A minibinder against a Strongyloidea SXP/RAL-2 family protein

The target was the SXP/RAL-2 family protein Ani s 5-like cation-binding domain-containing protein from Strongyloidea.

Target sequence: MLKWFLYIYFTGIGIVTSSPKSEIPCGLPPFVTKLPQKQNDQLKKVWANYQVGNTCENEQKITFDIIGTLTEAERAAIFDVESEMSGDDHFRTTPRFIVLISPEVKEGFDAIWLDDELNADVKQNQLLKFAKQNFDKEQMESFNSWMSAITMAQKEIDQRINDLSSKAKELFEKLTKIRKEESKLLKSLTPELHKELDGLI

Starting binder: MSRRERRREKRREKLEDLTYLFRLYAPNFLRKAMEAAEKKSEEALEAAKEIFEEMRELHARLKNFEDIPPDIEEEFKRAERWIKENS

In silico complex, binder last:
């Protein structure tokens, strides 16, 4: 009982913390502006009178409870935004339902989903084949919903591109080609070259 | 602002947001794990498992970054071990 009190007391307050306790967050969450107005206002009230240097366990507990009132979609907005911006980027987000199945399924799924060499049609067909081989009924329903959302998002992008004027479409294609060449160069950088070029590119 | 600079800023922002959430969730996991162990509460055990599931998602997303904070990796491994022993 005594050693677990000391152990839990430290680990409960920041003992993963056997390192500096500065990793425990005190203060307004950095993503507060991404939250719905209700939770945004609630969090601002929680931290309004907090003075730096004080303990913040009560404020942290209240912050945790407020974050817990978010819907799944509202929570996803905190960290899924980059998937919308990264057409050729490697920071595509693995879907939550995949992450929660197993590390093995995640690895197999990501080997297809994150492969830049696959065109969209081939990627979709390989993902469907993977799903048929690995998912139960509930997982397959989640996959179909996710794939439909991805397909719809791509369709909206394609429509917007098709609606461009001829001049804008020509410029878009040239910019896309330039971005691809830039991406290839950045991927070819050794860690040493990347460090030497830091701040310049 | 160049497109590359915007991507770096977004990557840094995402790392900061994920790190904050993980560090917010981890103490609450431990609180529920302690409650489950001390009171032999099935409700607290289920709550701890639900919080751990969130930590699993956050950890998996953090592993897309080369610079995952070492304290987060150690905390996750400890929580994962506890869940295995109490499931």
């Amino acid at each position: 009982m005594l050693k677990w009190f000391l152990y839990i007391y430290f680990t409960g307050i920041g003992i993963v913390t056997s390192s500096p306790k500065s990793e425990i967050p005190c203060g307004l969450p950095p993503f507060v502006t991404k939250l719905p107005q209700k939770q945004n206002d609630q969090l601002k009230k929680v931290w309004a009178n907090y003075q730096v240097g004080n303990t913040c366990e009560n404020e942290q507990k209240i912050t945790f409870d407020i974050i817990g009132t978010l819907t799944e979609a509202e929570r996803a907005a905190i960290f899924d935004v980059e998937s919308e911006m990264s057409g050729d980027d490697h920071f595509r987000t693995t879907p939550r339902f995949i992450v929660l199945i197993s590390p093995e399924v995640k690895e197999g799924f990501d080997a297809i989903w994150l492969d830049d060499e696959l065109n969209a049609d081939v990627k979709q067909n390989q993902l469907l084949k993977f799903a048929k081989q690995n998912f139960d009924k509930e997982q397959m329903e989640s996959f179909n919903s996710w794939m439909s959302a991805i397909t719809m998002a791509q369709k909206e992008i394609d429509q917007r591109i098709n609606d461009l004027s001829s001049k804008a479409k020509e410029l878009f294609e040239k910019l896309t080609k330039i971005r691809k060449e830039e991406s290839k160069l950045l991927k070819s950088l050794t860690p040493e070259l990347h460090k030497e070029l830091d701040g310049l590119i | 602002m160049s497109r590359r600079e915007r991507r770096r800023e977004k990557r840094r922002e995402k790392l900061e947001d994920l790190t904050y959430l993980f560090r917010l969730y981890a103490p609450n996991f431990l609180r529920k794990a302690m409650e489950a162990a001390e009171k032999k509460s099935e409700e607290a055990l289920e709550a701890a498992k639900e919080i751990f599931e969130e930590m699993r998602e956050l950890h998996a997303r953090l592993k897309n970054f080369e610079d995952i904070p070492p304290d987060i990796e150690e905390e996750f491994k400890r929580a994962e071990r506890w869940i295995k022993e109490n499931s």

All structures, and all judgments of whether binding rose, fell or held, were computed rather than measured.

The Y20F/N28Q/E75R form of the binder was predicted to grip the target more tightly than the starting design. In the binder's first helix, Phe20 kept the tyrosine's contacts with target Pro25, Pro29, Pro30 and Phe31, giving up a hydrogen bond to the Gly27 backbone. Gln28 lay against target Phe64, as asparagine had. In the third helix, Arg75 grazed target Phe10 and Glu23, where glutamate had made no lasting contact. The binder also moved, and no single replacement could be credited. This became the best design so far.

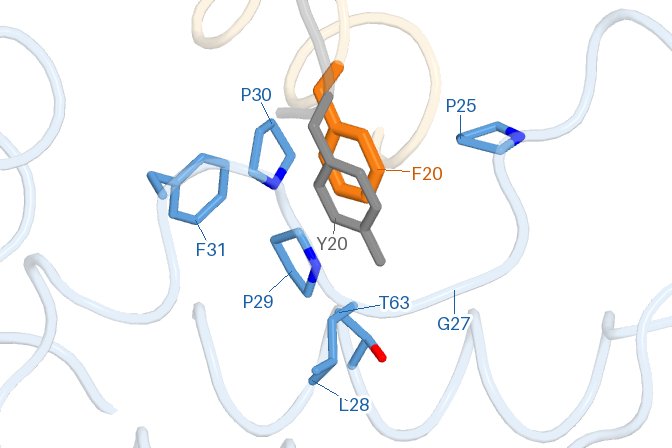
Y20F beside target Pro25, Gly27, Pro29, Pro30 and Phe31, with the old side chain gray, the new one orange and target residues blue. In every panel, a dashed line is a polar contact in that particular model; the discussion ignores those that don't recur across predictions.

Under K14Y/F20Y, predicted affinity held about steady. Binder Tyr14 kept the lysine's contact with target Phe79, reached Val81 and Met85, and exchanged a hydrogen bond to the Phe91 backbone for one to Glu82. Binder Tyr20 regained its bond to Gly27. The ring at position 20 therefore seemed to matter more than its hydroxyl. Neither replacement was kept.

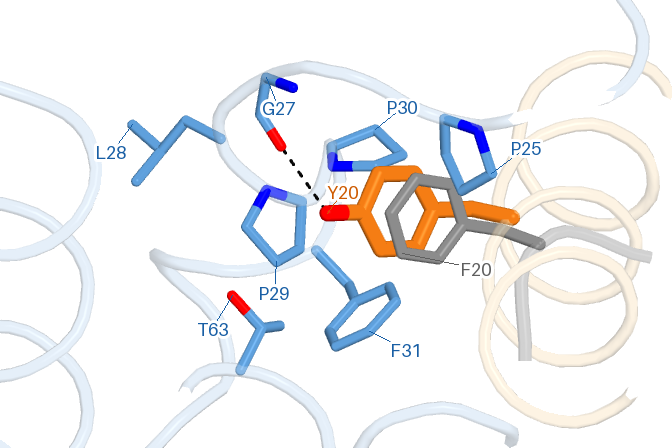
F20Y among target Pro25, Gly27, Leu28, Pro29, Pro30 and Phe31.

For the E38D/L58R variant, the computed strength of binding shrank sharply. The shorter binder Asp38 lost the glutamate's salt bridge to target Lys3. In the second helix, Arg58 paired with target Asp80 but abandoned the leucine's contact with Phe79, which binder Leu18 also left as the pose changed. New charge pairing apparently could not make up for these losses.

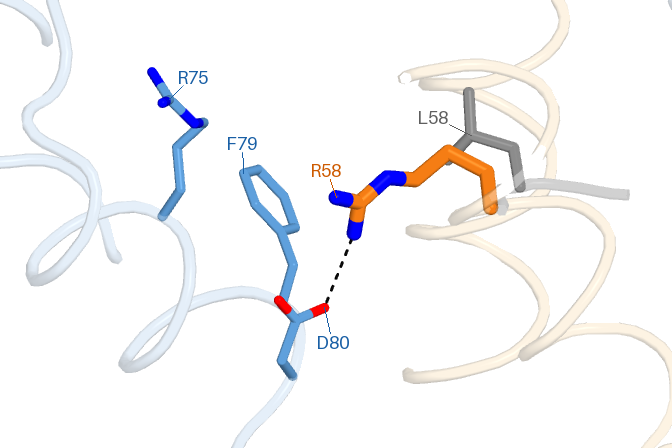
L58R near target Arg75, Phe79 and Asp80.

Prediction placed E16M/E54S/E74V far below the best design so far. Binder Met16 only brushed target Pro30, on which glutamate had rested, and position 74 stayed clear of the target. Binder Ser54, short and uncharged, lost the salt bridge to target Arg75, which may have helped hold a pose that now shifted.

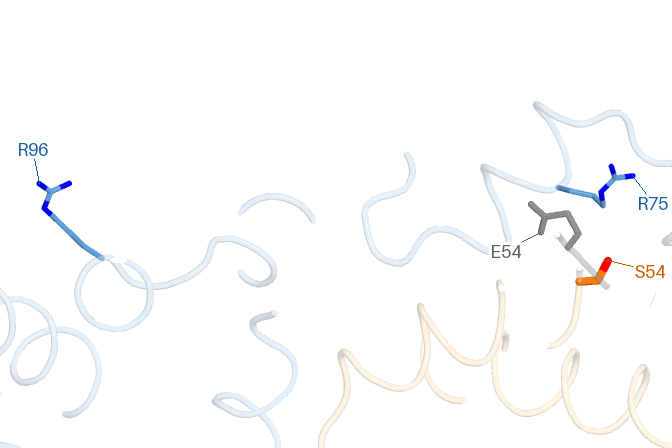
E54S near target Arg75 and Arg96.

Under R4P/A79T/R81Y, modelled binding was essentially unaffected. Binder Pro4 gave up a glancing contact with target Gly199, Thr79 lost the alanine's contact with target Phe10, and Tyr81 traded a hydrogen bond to target Tyr9 for packing against Phe5. These contacts near the ends of the target chain appeared dispensable, and the variant was set aside.

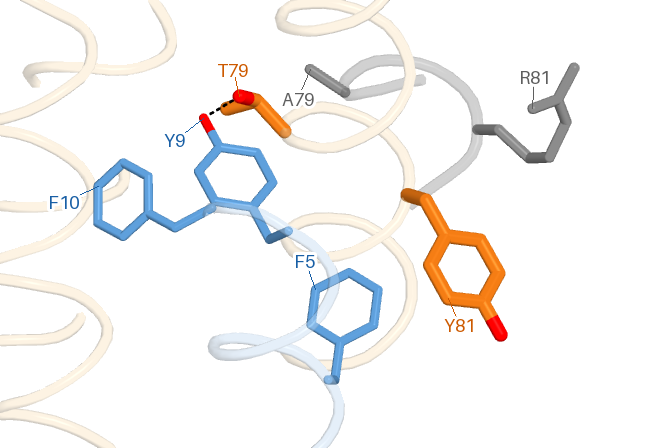
R81Y and A79T near target Phe5, Tyr9 and Phe10.

For E54I/R78Q/A79G, the model indicated severely impaired binding. Binder Gln78 still touched target Tyr9, but lacked the arginine's hydrogen bond to its backbone and contact with Phe10. Binder Gly79 also left Phe10, and glycine tends to loosen helices. Ile54 could not pair with target Arg75. Both variants that removed binder Glu54 had now fared badly, suggesting a role for its charge in this pose, though neither isolated it.

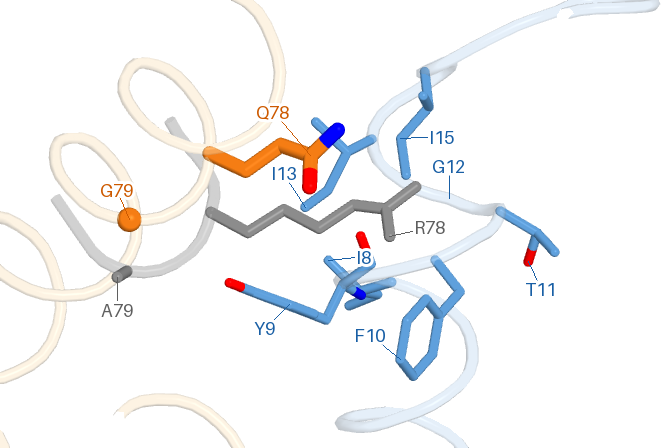
R78Q and A79G beside target Ile8, Tyr9, Phe10 and Thr11.

The K14F/E16V form was predicted to grip the target much less tightly. Binder Val16 still met target Pro30, and Phe14 lay against target Phe79 and Val81 in an altered pose. Unlike lysine or the tolerated tyrosine, phenylalanine has no side-chain hydrogen bond to offer. That may have mattered, as may valine's poor fit to a helix.

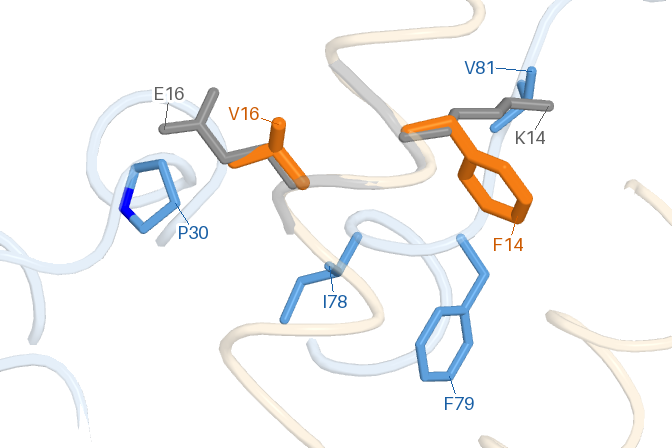
K14F and E16V near target Pro30, Ile78, Phe79 and Val81, with the old binder laid onto the new pose.

Under R61N/R81A, predicted affinity went down. Asn61, in the binder's second helix, kept a hydrogen bond to the target's Thr94 backbone and touched Thr93, but lost the arginine's contacts with Phe79 and Val99. Binder Ala81 lost the bond to target Tyr9. Since that bond had been given up harmlessly before, the shorter reach at position 61 was the likelier cause.

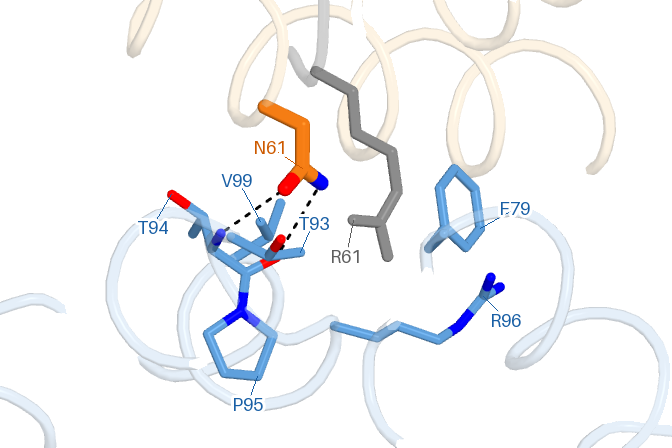
R61N near target Phe79, Thr93, Thr94 and Val99.

For the L30A/R61K/N64Q variant, the computed strength of binding grew. The binder settled differently, with Lys61 leaving the arginine's partners to form a salt bridge with target Asp80 and lean on Val81. Binder Gln64, where asparagine had made no steady contact, reached target Val81 and the Thr94 to Arg96 stretch, hydrogen bonding to the Thr94 backbone. Binder Ala30 retained target Phe10 but released Leu6 and Tyr7. Meanwhile, binder Lys14 gained bonds to the backbone of target Ile78 and Asp80. A closer hold around Asp80 plausibly explained the gain, and all three replacements were carried forward.

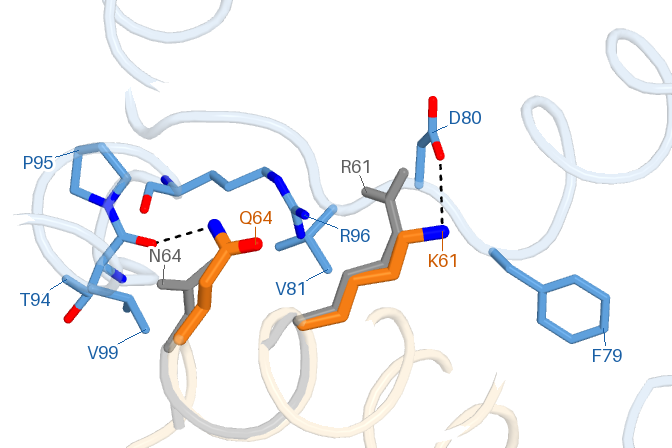
R61K and N64Q near target Asp80, Val81 and Thr94, with the old binder laid onto the new pose.

Modelling ranked L18P/Q64R far below the best design so far. No reliable arrangement of the complex emerged, so the new contacts were unknown. Binder Leu18 had rested on target Phe79, and proline, which cannot donate a backbone hydrogen bond, probably disturbed the first helix there. Arginine at binder position 64 would also have brought positive charge toward target Arg96.

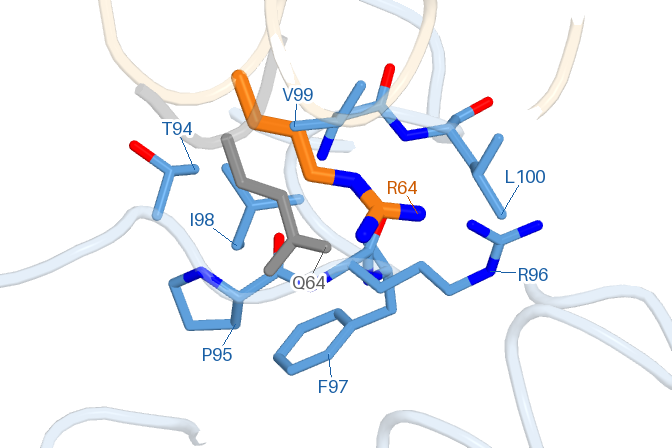
Q64R near target Thr94, Pro95 and Arg96, with the variant laid onto the earlier design's pose.

Under R11V/F65W, predicted binding was much worse. Binder Val11 kept target Thr93 but exchanged the arginine's contacts with Phe91 and Arg92 for Val81 and Glu84. Trp65, in a binder loop, added target Met85 and Thr93 to the phenylalanine's contact with Val81. The binder shifted, however, and its Lys61 lost both Asp80 and Val81. The added nonpolar contact seemed to come at the expense of a better arrangement.

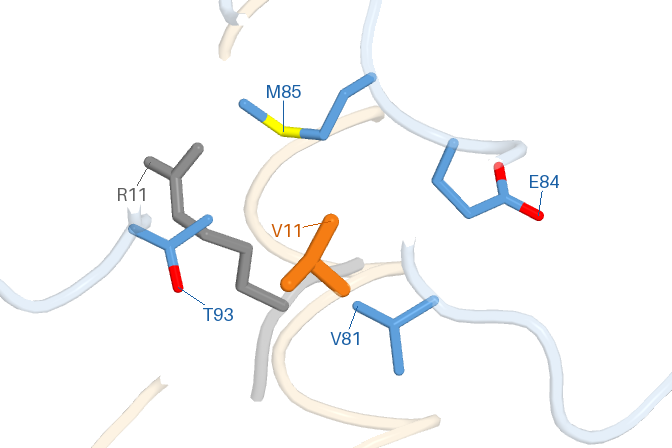
R11V near target Val81, Glu84, Met85 and Thr93, with the old binder laid onto the new pose.

For P27A/R78K, the model indicated improved binding. Binder Ala27 just reached target Gln60, whereas proline had made no stable contact, and Lys78 surrendered the arginine's hold on target Tyr9. Elsewhere, binder Leu21 regained target Phe31, while binder Arg31 hydrogen bonded to target Gln60 and lay against Lys61. Removing a proline may have let the first helix seat better, though this was not tested alone. The variant became the best design so far.

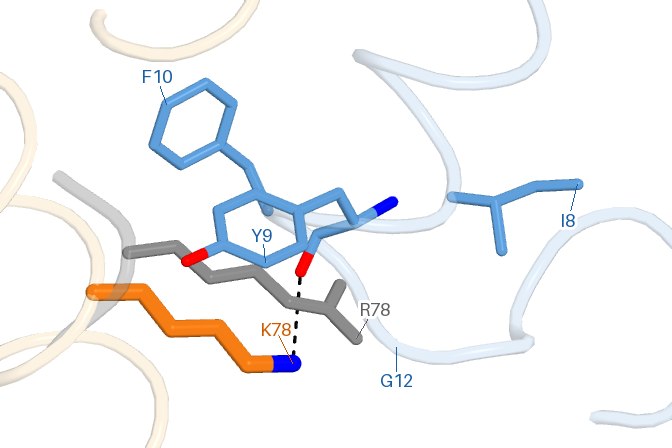
R78K near target Ile8, Tyr9, Phe10 and Gly12.

The R23K/A37G/A79I form was predicted to grip the target less tightly. Binder Lys23 still touched target Ser22 and Pro25, but lost the arginine's hydrogen bond to the Ser22 backbone and its contact with Glu23. Binder positions 37 and 79 made no steady contact before or after. Arginine's broader hydrogen-bonding group may have suited this loop better, or Gly37 may have weakened the helix.

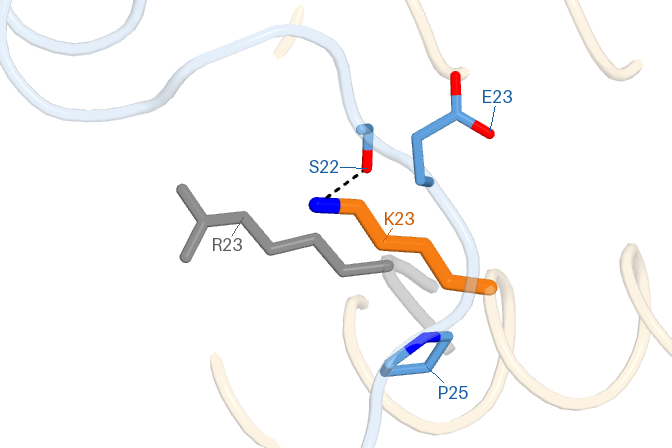
R23K beside target Ser22, Glu23 and Pro25.

Under K63F/R81F, computed affinity held roughly steady. Binder position 63 engaged the target with neither side chain, and Phe81 only skimmed target Tyr9, where arginine had been free. Although the pose moved, the added rings found little to bury against and were not retained.

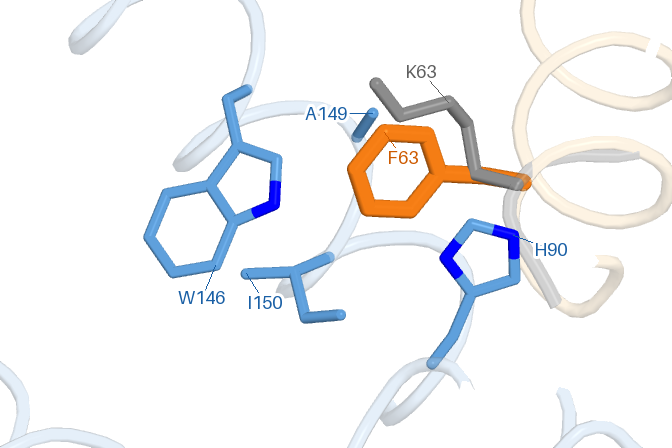
K63F with target His90, Trp146, Ala149 and Ile150, the old binder laid onto the new pose.

For the R7N/R31N/D71K variant, the predicted strength of binding shrank. Binder Asn7 lost the arginine's contact with target Glu84. Binder Asn31 scarcely reached target Glu57 and lost Gln60 and Lys61. Binder Lys71 removed a like-charge pairing with target Glu23 but formed no salt bridge. Any relief was apparently outweighed by shortening the two arginines.

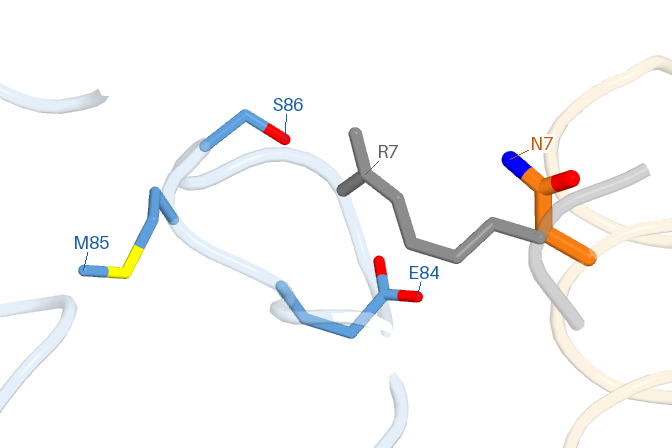
R7N near target Glu84, Met85 and Ser86.

Prediction put F20L/R23T/Q28L far below the best design so far, with no dependable placement of the binder. The replacements removed the ring that had covered the target's prolines and Phe31, the arginine that had bonded to target Ser22, and the glutamine beside target Phe64. Their separate costs could not be distinguished.

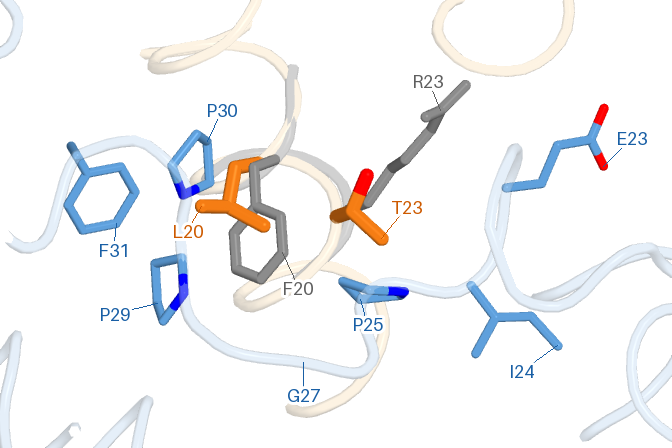
F20L and R23T near target Glu23, Pro25, Pro29, Pro30 and Phe31, with the variant laid onto the earlier design's pose.

The best design overall carried Y20F/P27A/N28Q/L30A/R61K/N64Q/E75R/R78K. It was predicted to bind far better than the starting design, with a confidently modelled interface.

Final binder: MSRRERRREKRREKLEDLTFLFRLYAAQFARKAMEAAEKKSEEALEAAKEIFEEMRELHAKLKQFEDIPPDIEERFKKAERWIKENS

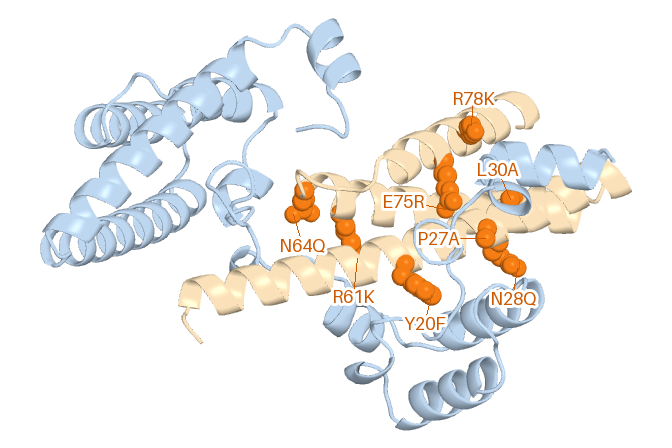
The whole final complex, with the target pale blue, the binder pale orange and side chains that differ from the start as orange spheres.

The predictions favored an unbroken first helix laid across the target's nonpolar patches. It presented an aromatic ring at binder position 20 to target Pro25, Pro29, Pro30 and Phe31, and leucines at 18 and 21 to target Phe79. Binder Leu24, Tyr25 and Gln28, joined by Ile51 from the second helix, gathered around target Phe64.

Around this core, the predictions favored long polar side chains: binder Lys14 for the target's Ile78 and Asp80 backbone, Arg23 for Ser22, Arg31 for Gln60, and Lys61 for Asp80, with Gln64 and Phe65 against target Val81. Binder Glu13 and Asp17 balanced target Lys34. Binder Glu54 seemed useful early, although its salt bridge was absent from the final complex. The predictions argued against proline or glycine in the middle of helices, against shortening the arginines that reached the target, and against added bulk that displaced existing contacts, though each of these was tried only alongside other replacements.